Scientist: The target is a bacterial DUF1186 domain-containing protein.

Target sequence: MADNKDQNTEQKSNLPALTKQVMELVLSGSLGHAEQAFADAADQYGDLAVVEVLNAIPPQVTALHLAGFDGGKMSLATLLVPPKAWADSLAFIAATWSDDQIEDDPERIAESLFAHIHGVVFSTDDAERRRELLLEASATDWGATAFAILFSMAPKEILEVAGEIVIKGPYVTGVTSSDNDVVPLAIELAQANEDGWDRSLFELFPDFRHSADLADAEYSDDPDEEPTMLQRSTKELLYRLRKQVPSTRSAPRSSTRRSLGTGIFS

Starting nanobody, numbered sequentially along the chain: QVQLQESGGGLVQPGGSLRLSCAASGDISRFFRMGWYRQSPGKQRELVATIFIVGLRFHVYSVKGRFTISRENAKNAWYLQMNSLKPEDTGVYYCHAKSYDLRRSWGQGTQVTVSS

In silico complex, binder last:
Amino acid sequence: MADNKDQNTEQKSNLPALTKQVMELVLSGSLGHAEQAFADAADQYGDLAVVEVLNAIPPQVTALHLAGFDGGKMSLATLLVPPKAWADSLAFIAATWSDDQIEDDPERIAESLFAHIHGVVFSTDDAERRRELLLEASATDWGATAFAILFSMAPKEILEVAGEIVIKGPYVTGVTSSDNDVVPLAIELAQANEDGWDRSLFELFPDFRHSADLADAEYSDDPDEEPTMLQRSTKELLYRLRKQVPSTRSAPRSSTRRSLGTGIFS
Amino acid sequence: QVQLQESGGGLVQPGGSLRLSCAASGDISRFFRMGWYRQSPGKQRELVATIFIVGLRFHVYSVKGRFTISRENAKNAWYLQMNSLKPEDTGVYYCHAKSYDLRRSWGQGTQVTVSS
Repeated sequence: MADNKDQNTEQKSNLPALTKQVMELVLSGSLGHAEQAFADAADQYGDLAVVEVLNAIPPQVTALHLAGFDGGKMSLATLLVPPKAWADSLAFIAATWSDDQIEDDPERIAESLFAHIHGVVFSTDDAERRRELLLEASATDWGATAFAILFSMAPKEILEVAGEIVIKGPYVTGVTSSDNDVVPLAIELAQANEDGWDRSLFELFPDFRHSADLADAEYSDDPDEEPTMLQRSTKELLYRLRKQVPSTRSAPRSSTRRSLGTGIFS
Repeated sequence: QVQLQESGGGLVQPGGSLRLSCAASGDISRFFRMGWYRQSPGKQRELVATIFIVGLRFHVYSVKGRFTISRENAKNAWYLQMNSLKPEDTGVYYCHAKSYDLRRSWGQGTQVTVSS
């Protein structure tokens, strides 16, 4: 227990070597050893050293580790990953999906993505950390599609959440008839970033994107009549996320922050 | 830049009715949702009702069954039918819209006074 962690401040100059070690372990598939390296670094240098390594590894590597590590086990990387580093990694999960995998079992892929995102967000009972994770993820170019994939498995519940968010605002805690784990995730997303929540709805339900012609044709004046909503299929959303995977060239681009200014969901 | 203009406010006795109108200066198909907010004396502005362009409608609990939001695409307008008015409904009513580019538009407000 009584280690000399303060004496190891000078060894933080070895963070590049630790970062390289972690990257090699993750790329070789040795995710348990990568977690042990994080634990050893936390013991020797403190949790901030782990945070610095997680900030330094490329988002492709972050995705491999966080999405691939056994969700039933404690992951120090999951507990300590900076929200932006995690958010930047999300699209790269889709880079590994082949057409055959998407065509064969799109629901299994969506369930795996749900387990990952839900697991990271709810790894903590700190509401401020959950808010920061959701804010950063929903601010990315791919966040709306990533969340829409999760929501595509429970569209009726998502429409109920949409109503509850509008009606109750910050006091919403759930929907009356559902214990689906997607519901608390959707509620926390909407509270963290209303615009990101709206963009996810646009991705899931293309009718929100339709022109005045559609709106004229199908509107009912009867307040008791509910409209029939077309949704994008889970399969279509998986293809859409994969198309949003960033180029493997990692040059900084100031214009990337403004890529959403084209008028479609921006 | 689409502009929003409310009309239909006024003084009414408890139990009475009013119909508020919001006229948009342009095509409302650019908005994915439109709504009404109100600000009562001494309180913050609060949502009353929302209608999405696709026709889904939501009303806050305190007005459900008494108020009905609707829209009329051909006139670039949406409405709030307010029945069984109570003194607690007194306030300035604002129409509101949020576009697909996530910009918000507000009207200037219309006064509704419910007084015996």

All structures and effects on binding here are computed, so they are plausible estimates rather than measurements.

What does Tyr100Thr do in the binder's CDR3?

Colleague: It comes out far ahead in the prediction and becomes the current lead. Tyrosine lies against target Phe202, Phe208 and Arg209 and hydrogen-bonds to the Phe208 backbone, whereas threonine keeps only Arg209. Binder Phe32 now reaches target Phe208, so the smaller residue may let its neighbours settle better.

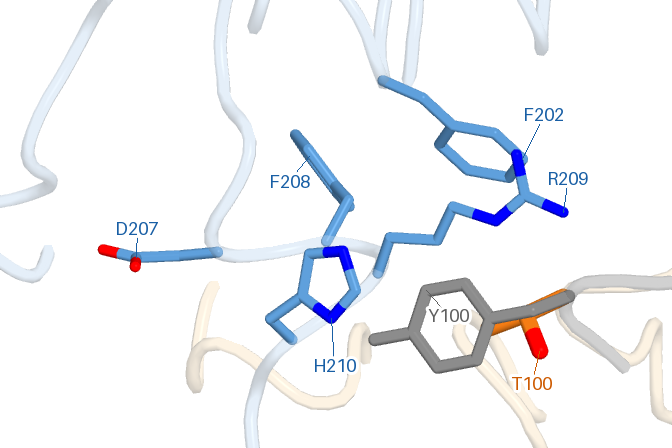
Tyr100Thr near target Phe202, Phe208 and Arg209, with the old side chain gray, the new one orange and target residues blue. Each close-up shows one of several predicted models, with close polar atoms joined by dashes; the text goes by what most predictions agree on, which may be fewer bonds.

Scientist: And Ser29Met, in CDR1?

Colleague: Computed binding goes up, and this replacement is kept too. Serine only grazes target Ser211. Methionine rests against it and adds a hydrogen bond through its own backbone, which may steady the loop.

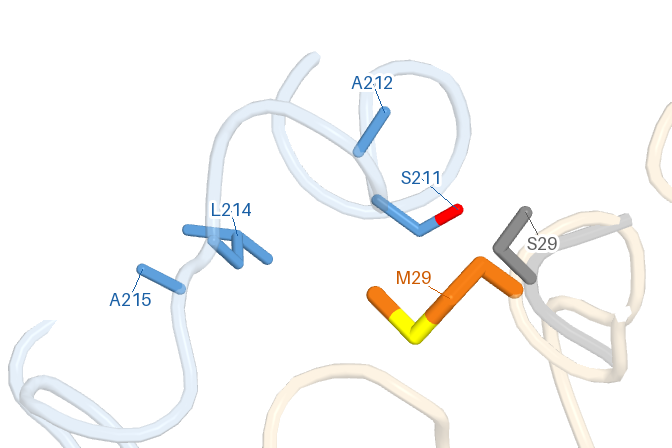
Ser29Met beside target Ser211 and Ala212.

Scientist: What about Phe58Trp in CDR2?

Colleague: It is expected to reduce affinity. Both rings touch target Gly163, and tryptophan also meets Glu164. Bringing a bulky ring against a charged group may cost more than the contact returns.

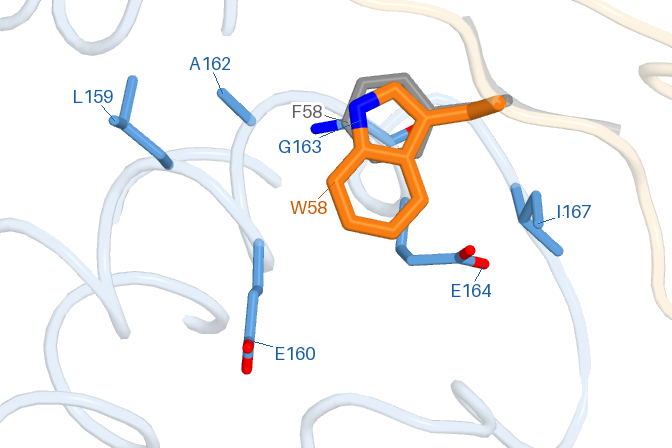
Phe58Trp with target Gly163, Glu164 and Ile167.

Scientist: How does Phe32Tyr fare in CDR1?

Colleague: It falls far behind the current lead in the prediction. The ring still contacts target Asp198, Phe202 and Phe208, and gains a hydrogen bond to Asp198. However, salt bridges disappear between binder Arg33 and target Asp198, and between binder Arg104 and target Asp195. That trade may contribute, though it need not explain so large a drop.

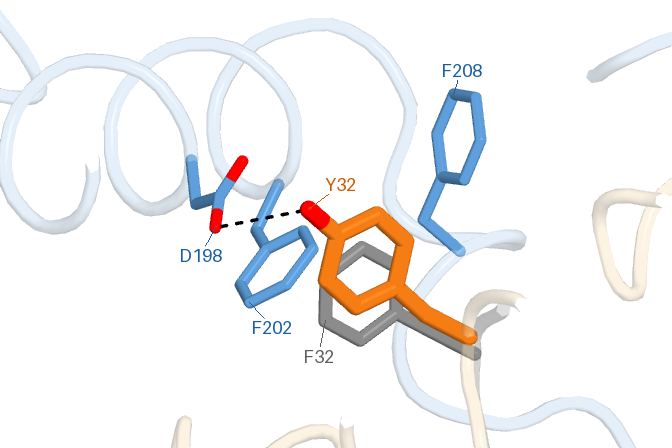
Phe32Tyr among target Asp198, Phe202 and Phe208.

Scientist: And Phe52Trp in CDR2?

Colleague: This variant is expected to be a weaker binder. Tryptophan retains phenylalanine's contacts with target Ala162 and Phe208 and adds Val166 and Leu201. Such hydrophobic contacts usually help, so they don't explain the loss.

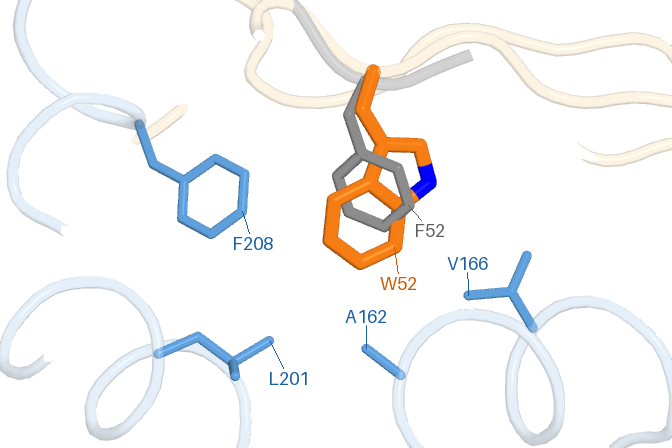
Phe52Trp with target Ala162, Val166, Leu201 and Phe208.

Scientist: What happens with Leu56Ile, in the same loop?

Colleague: Computed binding goes down. Either side chain sits against target Pro227, leaving no clear cause in the contacts.

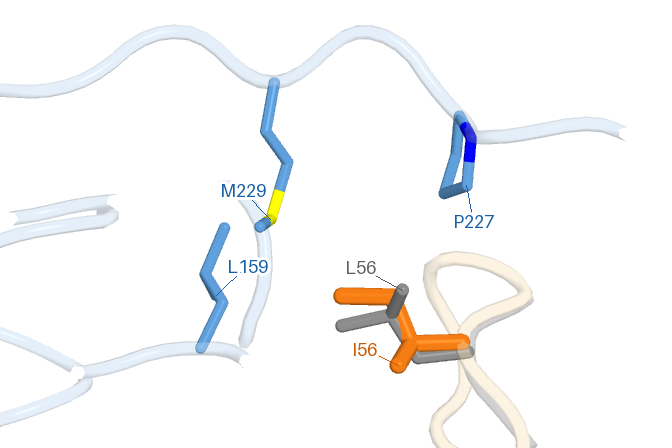
Leu56Ile near target Pro227 and Met229.

Scientist: How about Leu102Arg in CDR3?

Colleague: It is expected to reduce affinity sharply. Leucine nestles against target Asp195, Arg199 and Phe202, while the arginine variant cannot be placed reliably. A long, positive side chain may be unwelcome beside target Arg199.

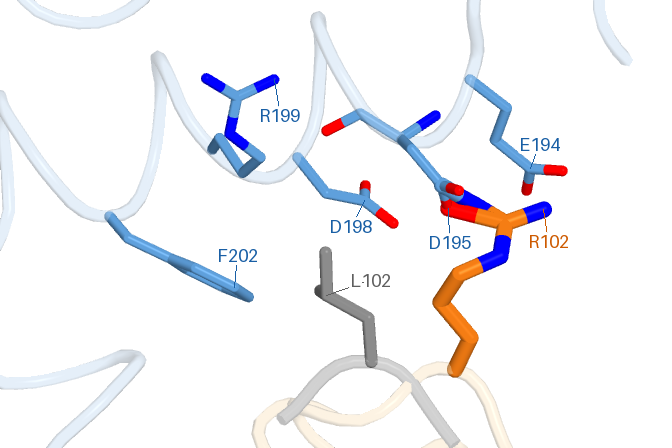
Leu102Arg near target Asp195, Arg199 and Phe202.

Scientist: And the opposite charge, Leu102Glu?

Colleague: That also comes out far behind in the prediction. Glutamate forms a salt bridge with target Arg199, but sits near the like-charged Asp195 and loses Phe202, and the binder shifts. With both charges in this patch, either sign probably meets some repulsion.

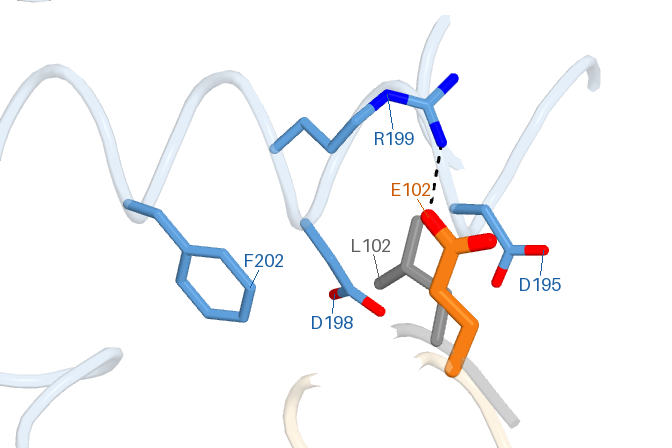
Leu102Glu with target Asp195, Asp198 and Arg199.

Scientist: What does Leu102Tyr give?

Colleague: A large fall in computed binding. Tyrosine touches target Asp195, Asp198 and Phe202 and hydrogen-bonds to Arg209, but gives up leucine's contact with Arg199. Together, these variants suggest the site suits a nonpolar side chain of moderate size.

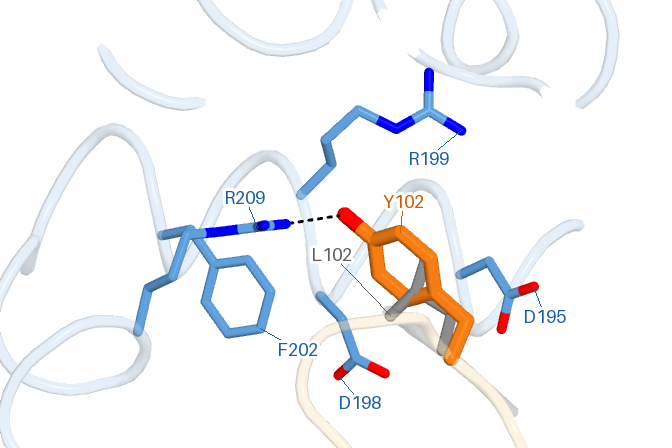
Leu102Tyr with target Asp198, Phe202 and Arg209.

Scientist: Back in CDR1, what about Phe32Ile?

Colleague: It is expected to be a much weaker binder. Phenylalanine spans target Asp198, Phe202 and Phe208, and with isoleucine no dependable arrangement emerges. A branched aliphatic group probably cannot substitute for a flat ring among those aromatics.

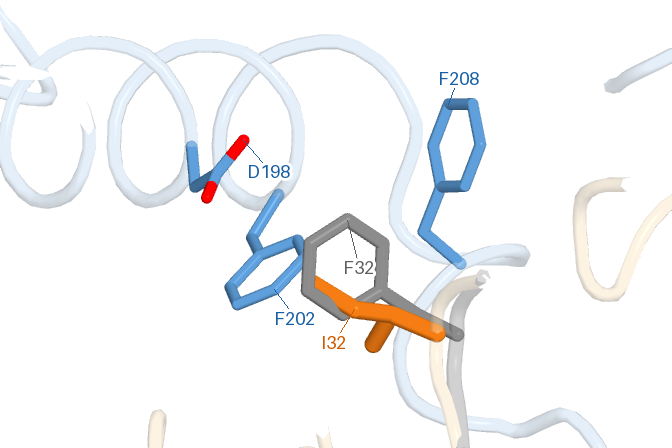
Phe32Ile overlaid on the earlier design's pose, near target Phe202 and Phe208.

Scientist: And Gly55Phe in CDR2?

Colleague: Computed binding drops steeply. Glycine just brushes target Tyr219 and Pro227, and the variant's placement is uncertain. There may be no room for a ring, or the loop may need glycine's backbone flexibility.

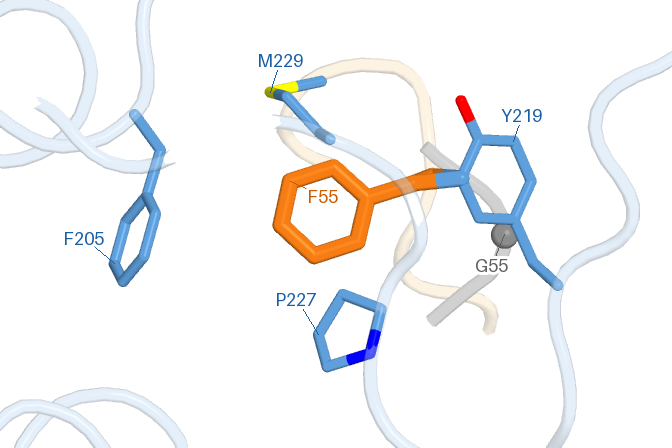
Gly55Phe near target Tyr219 and Pro227.

Scientist: How does Phe32Leu compare with the current lead?

Colleague: It trails far behind in the prediction, with no trustworthy binding geometry. Leucine is hydrophobic, but that alone seems insufficient against target Phe202 and Phe208.

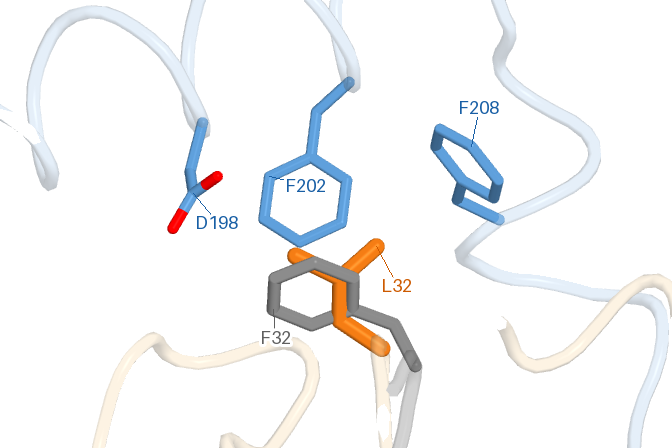
Phe32Leu beside target Asp198, Phe202 and Phe208.

Scientist: What if Phe32Tyr and Phe52Trp are combined with Arg57Tyr in CDR2?

Colleague: Together they are expected to reduce affinity greatly. In the current lead, both phenylalanines touch target Phe208, while binder Arg57 hydrogen-bonds to target Tyr219 and leans on Pro223. The new complex is too uncertain to read, and no single replacement can be blamed.

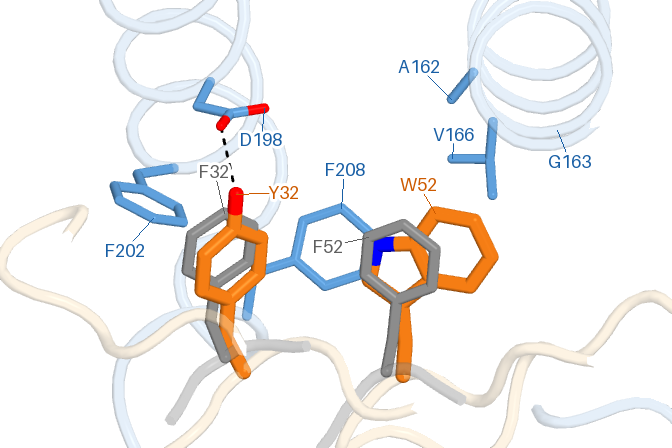
Phe32Tyr and Phe52Trp near target Ala162, Asp198 and Phe208.

Scientist: And Phe32Val alone?

Colleague: Computed binding goes down a long way, and no convincing fit appears. Like isoleucine and leucine, valine lacks the ring that target Phe202 and Phe208 seem to favor.

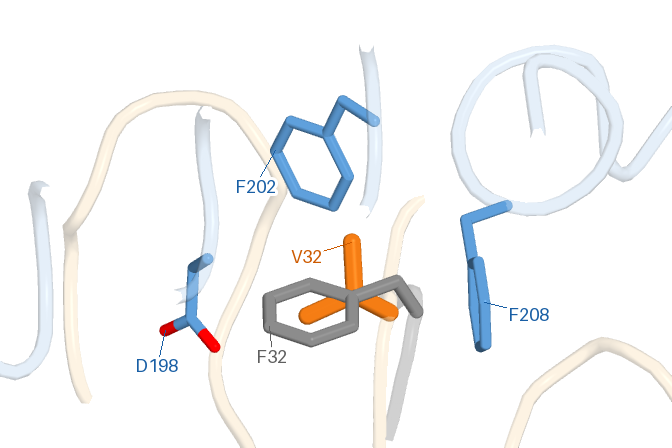
Phe32Val overlaid on the earlier design's pose, beside target Phe202 and Phe208.

Scientist: What if Phe32Tyr and Phe52Trp are combined with Arg104His in CDR3?

Colleague: This set is expected to enhance affinity, and the variant becomes the current lead. Both new rings keep their predecessors' contacts, and binder Tyr32 adds a hydrogen bond to target Asp198. Histidine gives up arginine's salt bridges to target Glu194 and Asp195 and finds no lasting partner. The binder shifts, bringing its Met29 against target His210 and Tyr219, and its Ile53 against that same tyrosine.

Scientist: So does histidine deserve the credit?

Colleague: It never appears alone, so its own effect is unknown. Each ring replacement loses singly, which suggests the three depend on one another, perhaps through the shifted position.

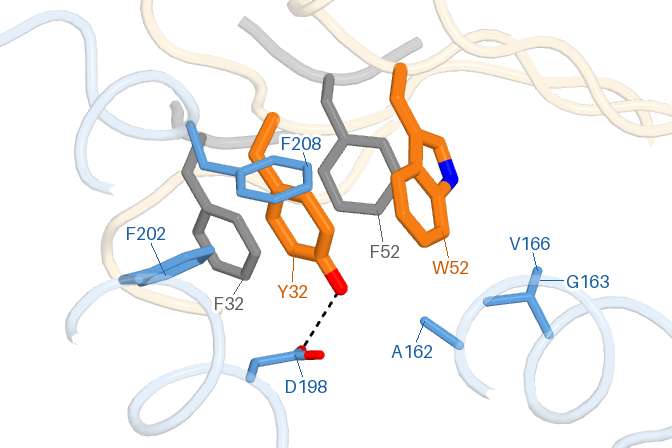
Phe32Tyr and Phe52Trp with target Ala162, Asp198, Phe202 and Phe208.

Scientist: How about Ile53Ser and Gly55Asp in CDR2, with Leu102Ser?

Colleague: That variant lands far behind in the prediction and has no reliable placement. In the current lead, Ile53 contacts target Phe208 and Tyr219, binder Gly55 skims target Pro227, and binder Leu102 covers the target patch around Phe202. Losing hydrophobic surface while adding a charge plausibly hurts, but the effects cannot be separated.

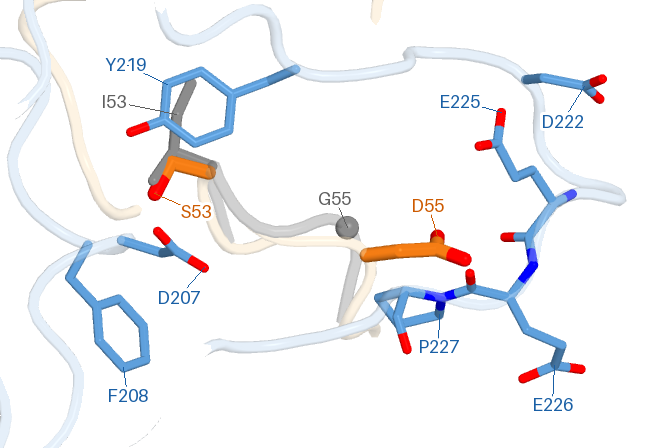
Ile53Ser and Gly55Asp overlaid on the earlier design's pose, near target Phe208, Tyr219 and Pro227.

Scientist: And Ile53Arg?

Colleague: It is expected to be a weaker binder. Arginine keeps the contact with target Phe208 and hydrogen-bonds to the backbone of Asp207, His210 and Ser211, but leaves Tyr219. Binder Met29 also loses target His210 and Tyr219. The new hydrogen bonds apparently don't repay the lost packing.

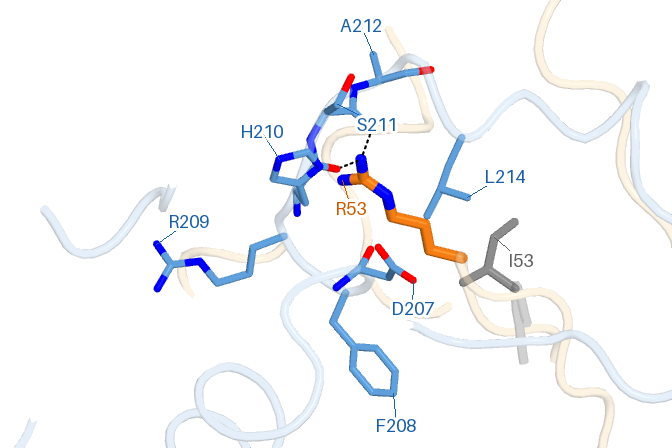
Ile53Arg with target Asp207, Phe208, His210 and Ser211.

Scientist: Which design is best overall?

Colleague: The one carrying Ser29Met, Phe32Tyr, Phe52Trp, Tyr100Thr and Arg104His. It comes out far ahead of the start in the prediction, with a confidently modelled interface.

Its sequence: QVQLQESGGGLVQPGGSLRLSCAASGDIMRFYRMGWYRQSPGKQRELVATIWIVGLRFHVYSVKGRFTISRENAKNAWYLQMNSLKPEDTGVYYCHAKSTDLRHSWGQGTQVTVSS

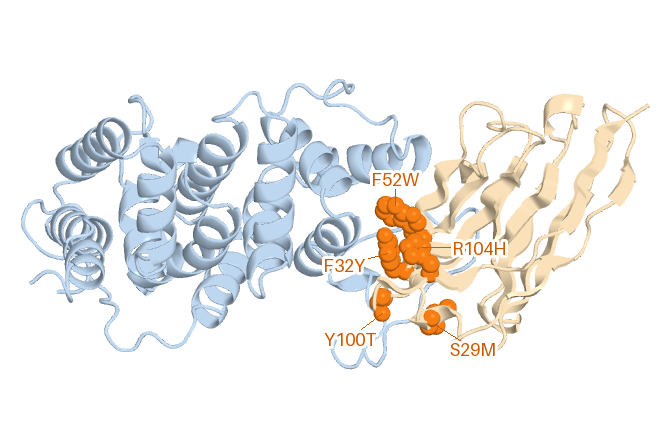
The whole final complex, with the target pale blue, the binder pale orange and side chains that differ from the start as orange spheres.

Scientist: What does this target want from a binder?

Colleague: The predictions favor hydrophobic cover over target Phe202 and Phe208, supplied by aromatic rings at binder positions 32 and 52, isoleucine at 53 and leucine at 102. Nearby in the binder, they prefer threonine to tyrosine at 100, methionine to serine at 29, and keeping Gly55, Leu56 and Phe58. In the best model, binder Lys98 pairs with target Glu194, Asp195 and Asp198, and binder Arg33 with target Glu194, though no variant tests either position.

They disfavor aliphatic residues at binder position 32, charge or a large ring at 102, bulk at 55, and trading packing for hydrogen bonds at 53. Extra contacts alone are a poor guide, and binder Tyr32 and Trp52 come out ahead only together with His104, so those replacements are best treated as a set.